The binder covers a largely helical surface of its target, a DUF1599 domain-containing protein from Listeria. One stretch of this surface presents alanines, valines and leucines, while a second sets small nonpolar side chains among acidic ones. All structures and effects on binding described here are computed by a model that predicts and assesses the complex, and none is measured.

Target sequence: MSVDLDKLVTVAAKAGRDAPKTFEQQLEAISAELVDLLGRKNRNYGASFDRQMSEYGLPASLIRMDDKLSRLKALSTNEVADEVGESIDDTLLDLAGYALMTLRYLRGNGT

Starting binder sequence: SRKDSKAIYGEGFTLTELIDAVDYLKIQVDEIVNKGASLETVQINIMLGEALKERASKDNTFLQTTLDKLLKILKKEEKKLQ

Folding the sequences together gives this model.
């Protein structure tokens, strides 16, 4: 007897989607999404982030994070239309991503 | 982005679907450890964990590490029941 692995995953996904989730499970799910996003960005842009950090230091990342924070403030007041297709969700993920990449860089370079 | 998190990866599953299935597996592992289970139940959840590892991006080390930890627990439980 063989088990249909795609069907097993499909059933598990539906059950997991419908289940109540703990605080930790919610954060782990967001973390998994963030790692996937950052992995894709790193593959597409190579070591550009690390190079900018080595050339300009922390301000290179702070400028990016400030842009995202400013957009969040504008979107939160409904005073800015989403003309570029970047929601509050997307902007929060990007902001968290820059913070995480900055932390990774600093820890990896002993600074 | 949300668009990217809905993208299909590997065997036609979205990242969201894979994360939901991992959440299910976490619940099953917790139940197995705290309340026990049949050998068959442990073995089907091992198959699920391995299926999820094959379908999730190898570059998503967070998901891969999570699955490795869950599988280690399940295989320990399997050994107790064999």
């Amino acid at each position: 007897m063989s088990v249909d692995l795609d069907k097993l995953v499909t059933v598990a996904a539906k059950a997991g989607r419908d289940a109540p989730k703990t605080f930790e499970q919610q954060l782990e799910a967001i973390s998994a999404e963030l790692v996937d996003l950052l992995g894709r960005k790193n593959r597409n842009y190579g070591a550009s982030f690390d190079r900018q950090m080595s050339e300009y230091g922390l301000p290179a990342s702070l400028i990016r994070m400030d842009d995202k924070l400013s957009r969040l403030k504008a979107l939160s007041t409904n005073e800015v239309a989403d003309e570029v297709g970047e929601s509050i969700d997307d902007t929060l993920l990007d902001l968290a991503g820059y913070a995480l990449m900055t932390l990774r860089y600093l820890r990896g370079n002993g600074t | 982005s949300r668009k990217d998190s809905k993208a299909i990866y590997g065997e036609g599953f979205t990242l969201t679907e894979l994360i939901d299935a991992v959440d299910y597996l976490k619940i099953q592992v917790d139940e197995i450890v705290n309340k026990g289970a049949s050998l068959e139940t442990v073995q089907i959840n091992i198959m699920l964990g391995e299926a999820l590892k094959e379908r999730a991006s190898k570059d998503n080390t967070f998901l891969q590490t999570t699955l490795d930890k869950l599988l280690k627990i399940l295989k320990k439980e399997e050994k107790k029941l064999q």

The binder's first helix spans both stretches, reaching target A12 and A13 on one side and A29 and A32 on the other. Its second helix lies over target L5, L8 and V9, and its third meets target E28, S31, A32 and V35. Each mutant carries substitutions in the binder and is made from, and compared with, the current lead, which is initially the starting design.

## Mutant 1: V22->K

Binder V22, in the first helix, has no steady contact with the target. With lysine here, predicted binding is essentially unchanged. K22 forms a salt bridge with target E28, and binder D20 and D23 pair with target K21, but binder Y9 loses its hydrogen bonds to target D36 and R40. These changes may offset one another, and the substitution is not kept.

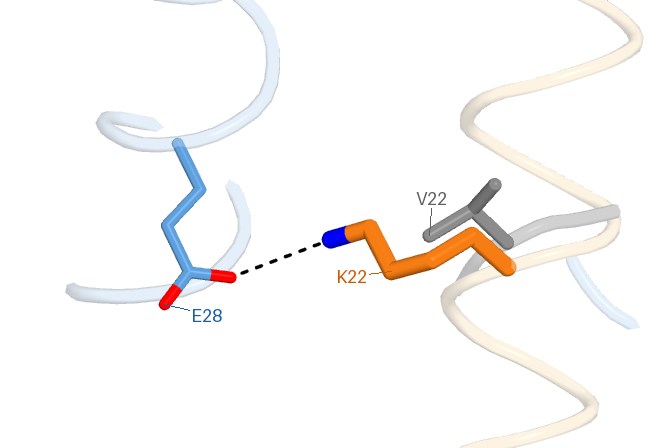
V22->K beside target E28, with the old side chain in gray, the new one in orange and the target in blue. Here and below, any dashes link polar atoms that lie close in one sampled model; the text goes by what most predictions agree on, which may be fewer bonds.

## Mutant 2: L48->Q

L48, in the binder's second helix, rests against target L8, V9 and A12. Glutamine brings a large predicted loss. Of these partners Q48 retains only A12, and binder I44 also leaves target V3 and L8. A polar amide is probably a poor match for a patch whose side chains offer no hydrogen bonds.

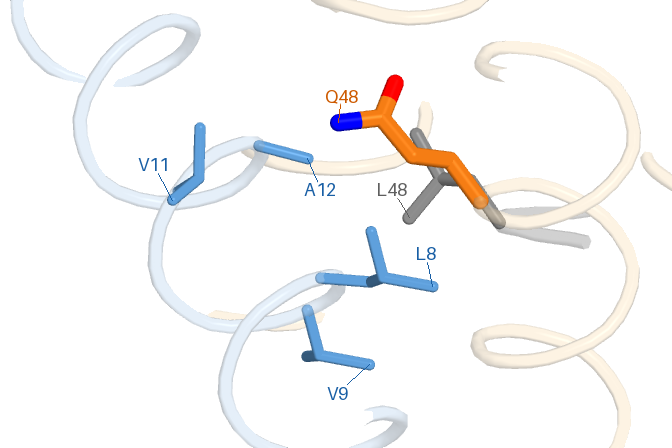
L48->Q with target L8, V9, V11 and A12.

## Mutant 3: D59->L/N60->E

In the loop before the third helix, binder D59 forms a salt bridge with target R43, while N60 hydrogen-bonds to the backbone of target A32 and touches V35. Computed binding goes down sharply for the double mutant. It cannot be placed reliably on the target, so its contacts are unknown. Removing the salt bridge and replacing a hydrogen-bond donor with an acid could each contribute.

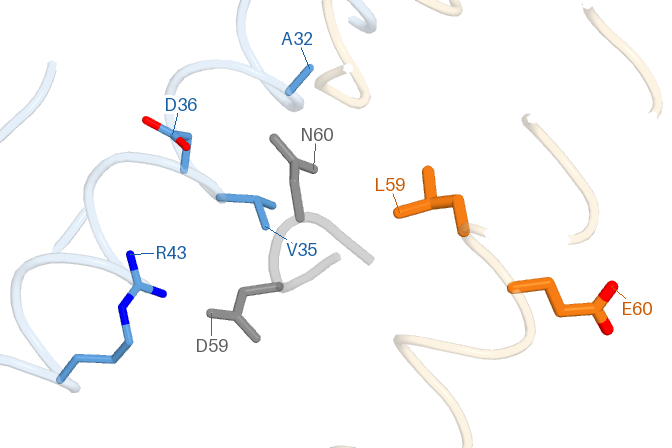
D59->L/N60->E laid onto the current lead's pose, with target A32, V35, D36 and R43.

## Mutant 4: F62->V

F62, in the binder's third helix, lies across target E28, S31, A32 and V35. Predicted binding is improved with valine, and this mutant becomes the current lead. V62 still meets target S31, A32 and V35, while binder T66 gains a hydrogen bond to target E28 and binder D23 a salt bridge to target K21. The smaller side chain may preserve the useful packing while giving a polar partner access to E28.

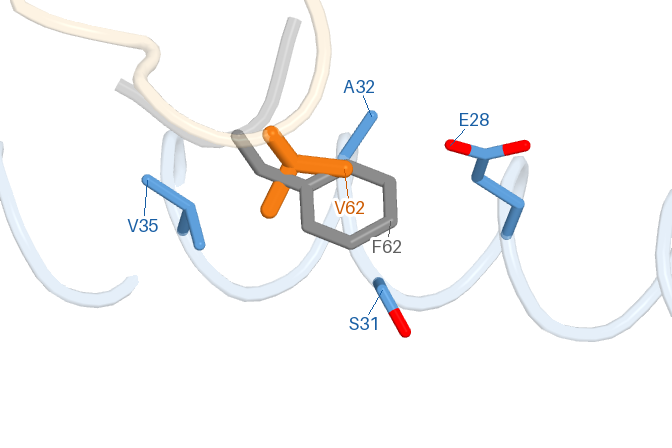
F62->V with target E28, S31, A32 and V35.

## Mutant 5: I8->S

I8, in the binder's first strand, makes no lasting contact with the target. Serine leaves computed binding about level and is not carried forward. It finds no target partner either, which suggests that this side chain matters little to the interface.

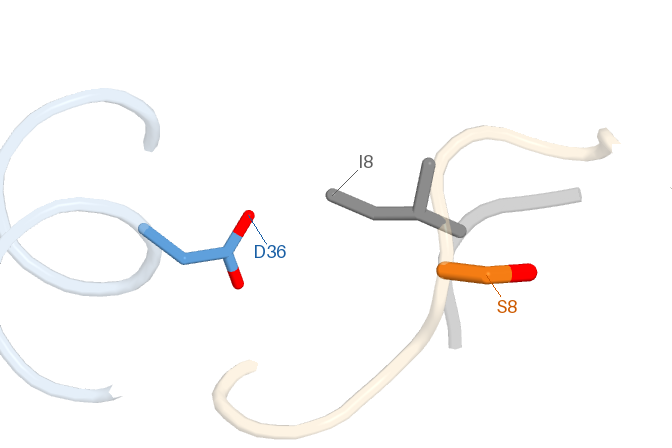
I8->S, shown with target D36.

## Mutant 6: I19->L

Binder I19, in the first helix, sits against target A29 and A32. The leucine mutant is a poorer predicted binder. L19 reaches the same alanines, but binder L63 loses contact with target A32. Since the two isomers share size and nonpolar character, the position of the branch likely affects how neighboring side chains fit around A32.

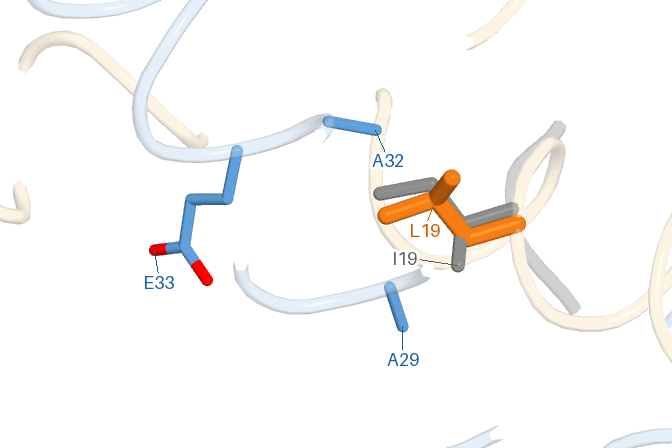
I19->L with target A29, A32 and E33.

## Mutant 7: A21->L

A21, in the binder's first helix, faces target A12 and A13. Leucine reduces predicted binding. It extends to target V9, but the binder shifts: its F13 leaves target D6 and T10, and its D23 loses the salt bridge to target K21. The helices probably approach too closely here to admit leucine without disturbing other contacts.

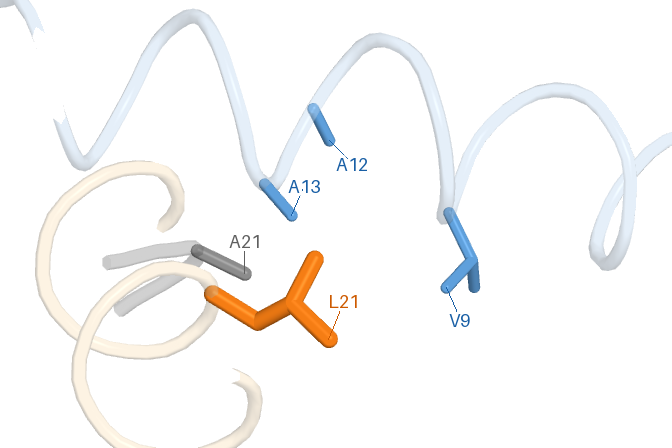
A21->L with target V9, A12 and A13.

## Mutant 8: S1->L/L48->K

The binder's terminal S1 only grazes target D89 and D90, whereas L48 covers target L8, V9 and A12. This mutant is expected to be a weaker binder. L1 remains marginal, and K48 keeps only target L8. The likelier cause is a charge placed on the nonpolar patch, in line with the glutamine result, although the two substitutions are not tested separately.

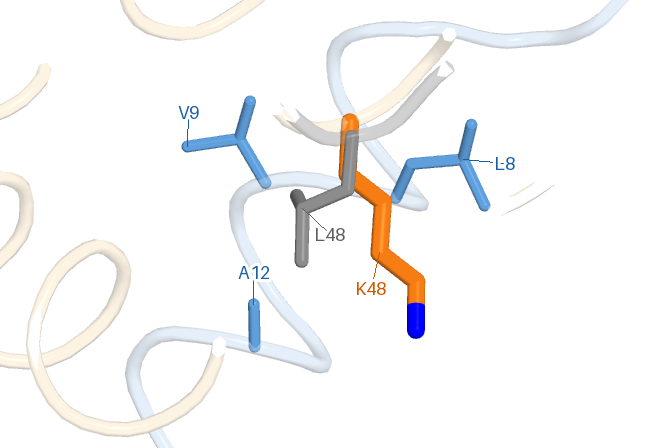
L48->K with target L8, V9 and A12.

## Mutant 9: L15->Y

Early in the first helix, binder L15 leans on target E33 and D36. Computed binding goes down with tyrosine. Y15 adds hydrogen bonds to the backbone of target A32 and E33, yet binder I19 and V62 both lose target A32, and V62 also loses target V35. The ring seems to displace packing that is worth more than the new bonds.

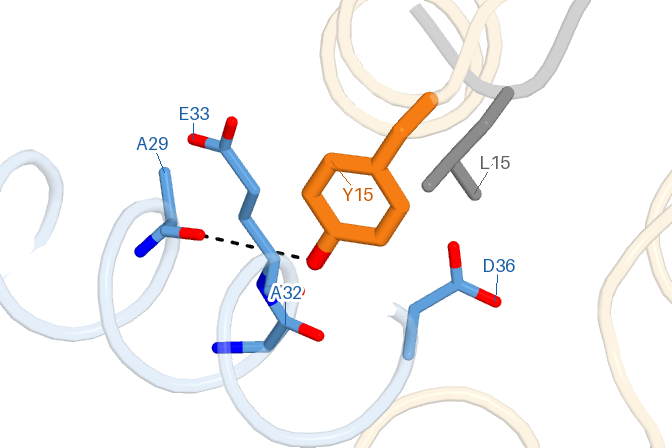
L15->Y with target A29, A32, E33 and D36.

## Mutant 10: S5->D

In the current lead, S5 lies in the binder's opening loop without a steady target partner. Aspartate gives no appreciable predicted gain or loss and is not retained. It likewise makes no lasting contact, so the added charge probably has little to act on.

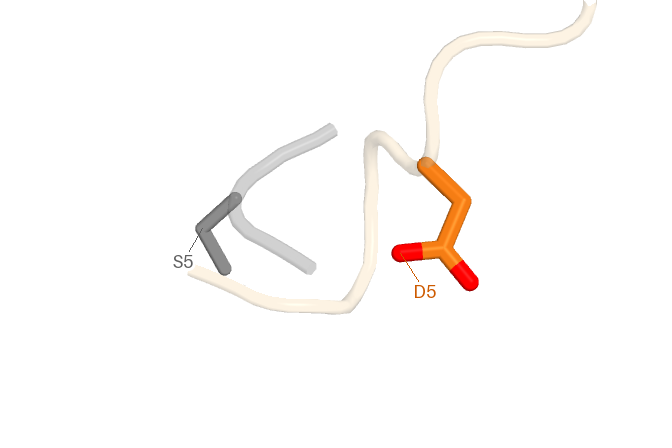
S5->D, with the old binder laid onto the new pose and no target residue near enough to draw.

## Mutant 11: D20->N/K26->R

Both positions belong to the binder's first helix, where D20 touches target A13, G16 and R17, and K26 forms a salt bridge with target E28. Predicted binding is about the same, and the current lead stands. N20 keeps the same neighbors, while R26 preserves the bridge and also touches target Q25. Each replacement apparently does much the same job as the original.

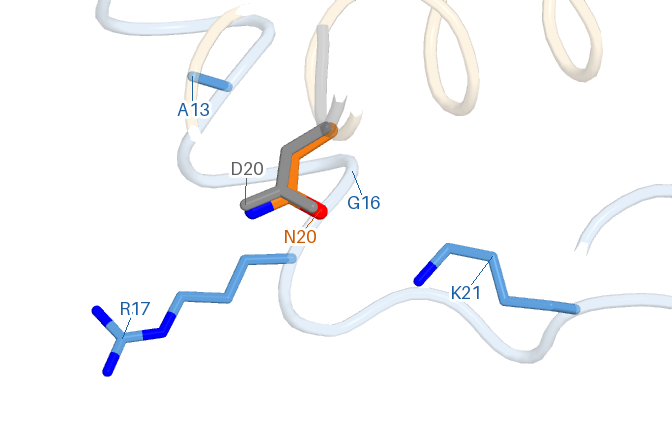
D20->N with target A13, G16, R17 and K21.

## Mutant 12: L52->R

L52, in the binder's second helix, contacts target V9. The arginine mutant is a far poorer predicted binder. Its modelled placement is too uncertain for contacts to be read. A plausible explanation is that a long, charged side chain cannot be accommodated on the nonpolar patch shared with binder L48.

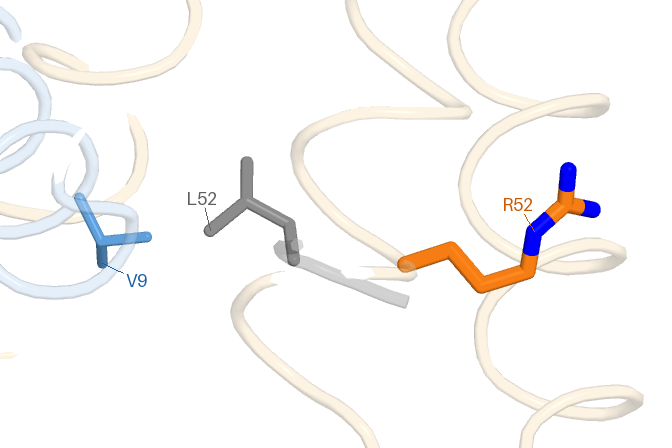
L52->R laid onto the current lead's pose, with target V9.

## Mutant 13: Y24->F

Binder Y24, in the first helix, lies over target A12 and A15. Removing its hydroxyl leaves predicted binding effectively unchanged, and tyrosine stays. F24 covers the same alanines, suggesting that the ring supplies the useful contact.

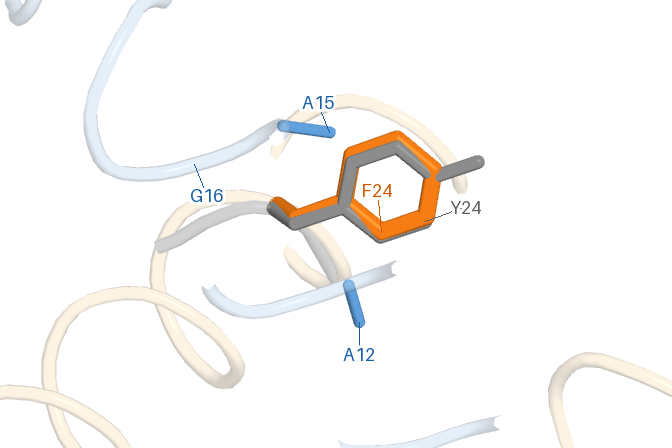
Y24->F with target A12, A15 and G16.

## Mutant 14: A21->V

Valine replaces binder A21, whose methyl group meets target A12 and A13. The result is a predicted loss. V21 retains both contacts, but binder F13 loses target D6 and binder D23 no longer pairs with target K21. As with leucine, extra bulk at this close approach appears to loosen contacts elsewhere.

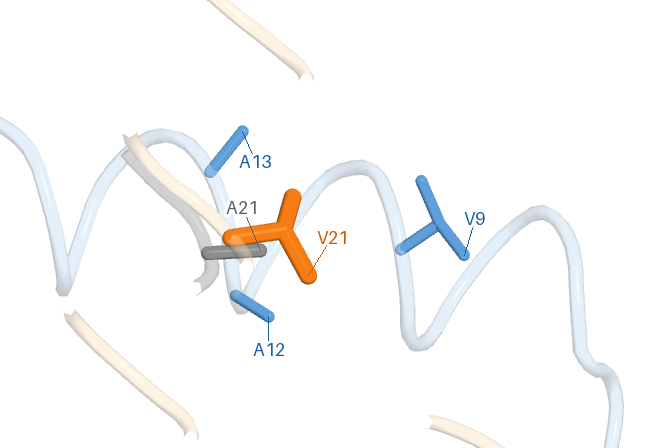
A21->V with target V9, A12 and A13.

## Mutant 15: V22->K

Binder V22, still without a steady target contact, is again changed to lysine, now in a design carrying V62. Computed binding goes up, making this the current lead. K22 forms a salt bridge with target E28 as binder K26 gives up its own, and binder D23 gains a hydrogen bond to target Q25. The background differs from that of mutant 1 only by F62->V, so the predicted benefit depends on that substitution, perhaps because removing the ring changes the surroundings of E28.

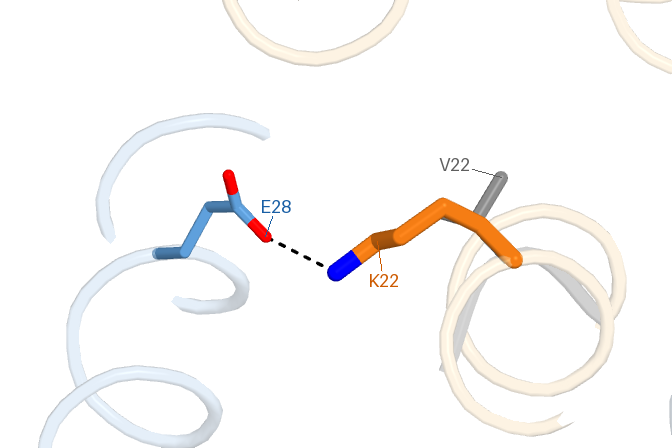
V22->K in the V62 background, with target E28.

## Mutant 16: K26->E/I27->N

Along the binder's first helix, K26 now only brushes target Q25, and I27 is just within reach of target A19. Together the substitutions give a predicted gain, and both enter the current lead. E26 and N27 each hydrogen-bond to target Q25, replacing the bond from binder D23, and binder V62 comes into contact with target E28. Engaging the glutamine may outweigh placing E26 near the like charge of E28, though neither substitution can be credited alone.

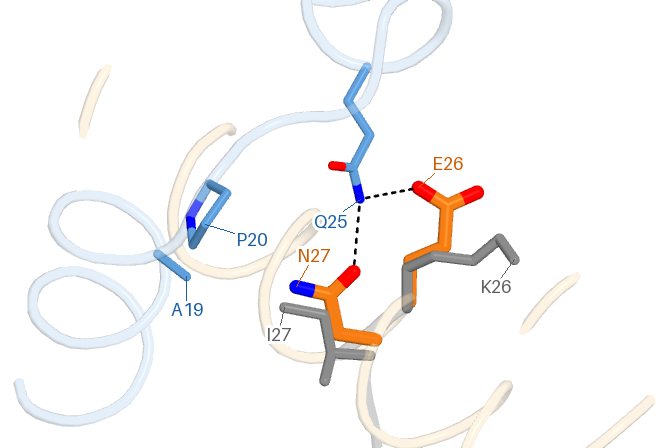
K26->E/I27->N with target A19, P20 and Q25.

## Mutant 17: S5->A/E26->D

Binder S5 has no steady partner, while binder E26 hydrogen-bonds to target Q25 and lies near target E28. Computed binding holds about steady, and neither substitution is kept. A5 makes no lasting contact, and D26 retains the bond to Q25 without the close approach to E28. Either acid seems able to serve the glutamine.

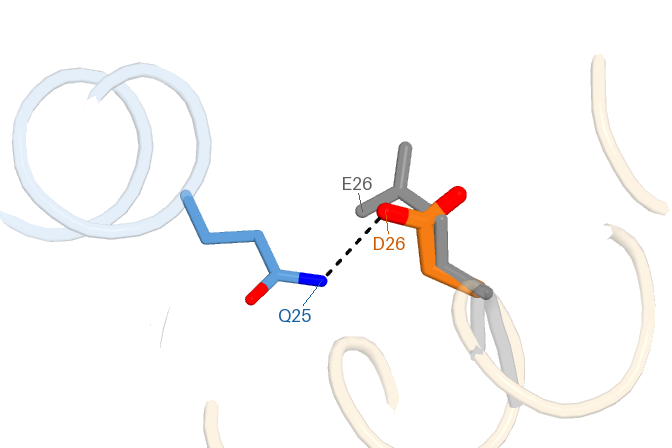
E26->D with target Q25.

## Mutant 18: A21->W/E26->S

In the current lead, binder A21 fits against target A12 and A13, and binder E26 bonds to target Q25. The double mutant is expected to be a much weaker binder. W21 trades target A12 for V9, and S26 scarcely reaches Q25. Binder F13 loses target D6 and T10, and binder L52 loses target V9. Crowding by tryptophan would agree with the leucine and valine results, but the missing hydrogen bond may also contribute.

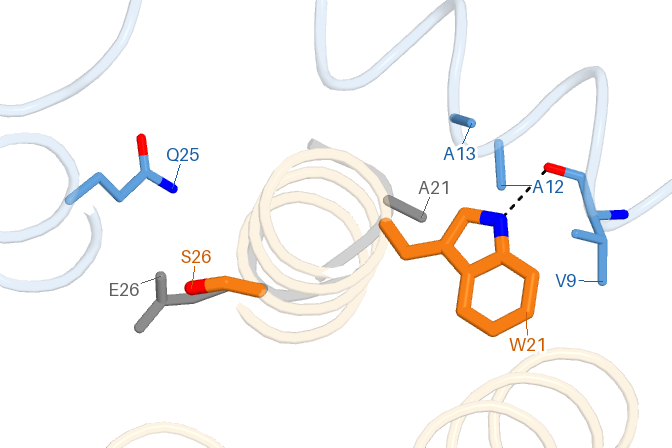
A21->W/E26->S with target V9, A12, A13 and Q25.

## The final design and the target's preferences

The best design in the series is mutant 16, which carries V22->K/K26->E/I27->N/F62->V. Its predicted binding is greatly improved over the start, and its interface is modelled with confidence.

Final binder sequence: SRKDSKAIYGEGFTLTELIDAKDYLENQVDEIVNKGASLETVQINIMLGEALKERASKDNTVLQTTLDKLLKILKKEEKKLQ

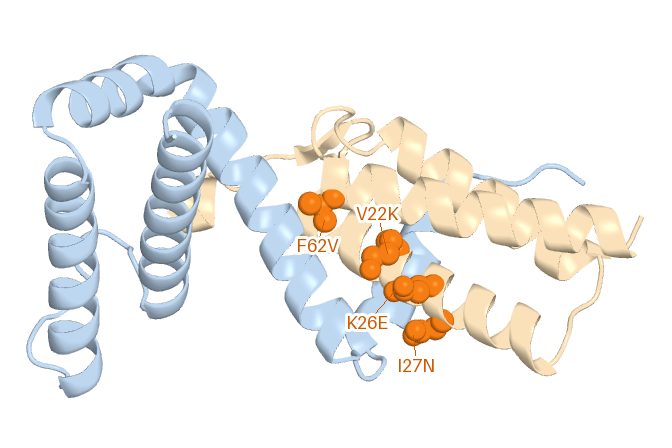
The whole final complex, with the target in pale blue, the binder in pale orange and side chains that differ from the start as orange spheres.

The predictions favor a closely fitted nonpolar center. Over target L8, V9, A12 and A13, this means leucines at binder positions 48 and 52 and a small alanine at 21, with either tyrosine or phenylalanine alongside at 24. On the target stretch from A29 to D36, they favor binder L15, I19 and a compact valine at 62. The binder's D59/N60 loop is best preserved, although its two residues are tested only together.

Around this center, the predictions favor polar partners for target Q25 and E28: lysine at binder position 22 when V62 is present, and an acid at 26 together with asparagine at 27. Binder T66 adds a hydrogen bond to target E28, while binder positions 5, 8 and 20 tolerate the substitutions tried. The changes to avoid, as computed, are polar or charged side chains at 48 and 52, added bulk at 15 or 21, and altered branching at 19.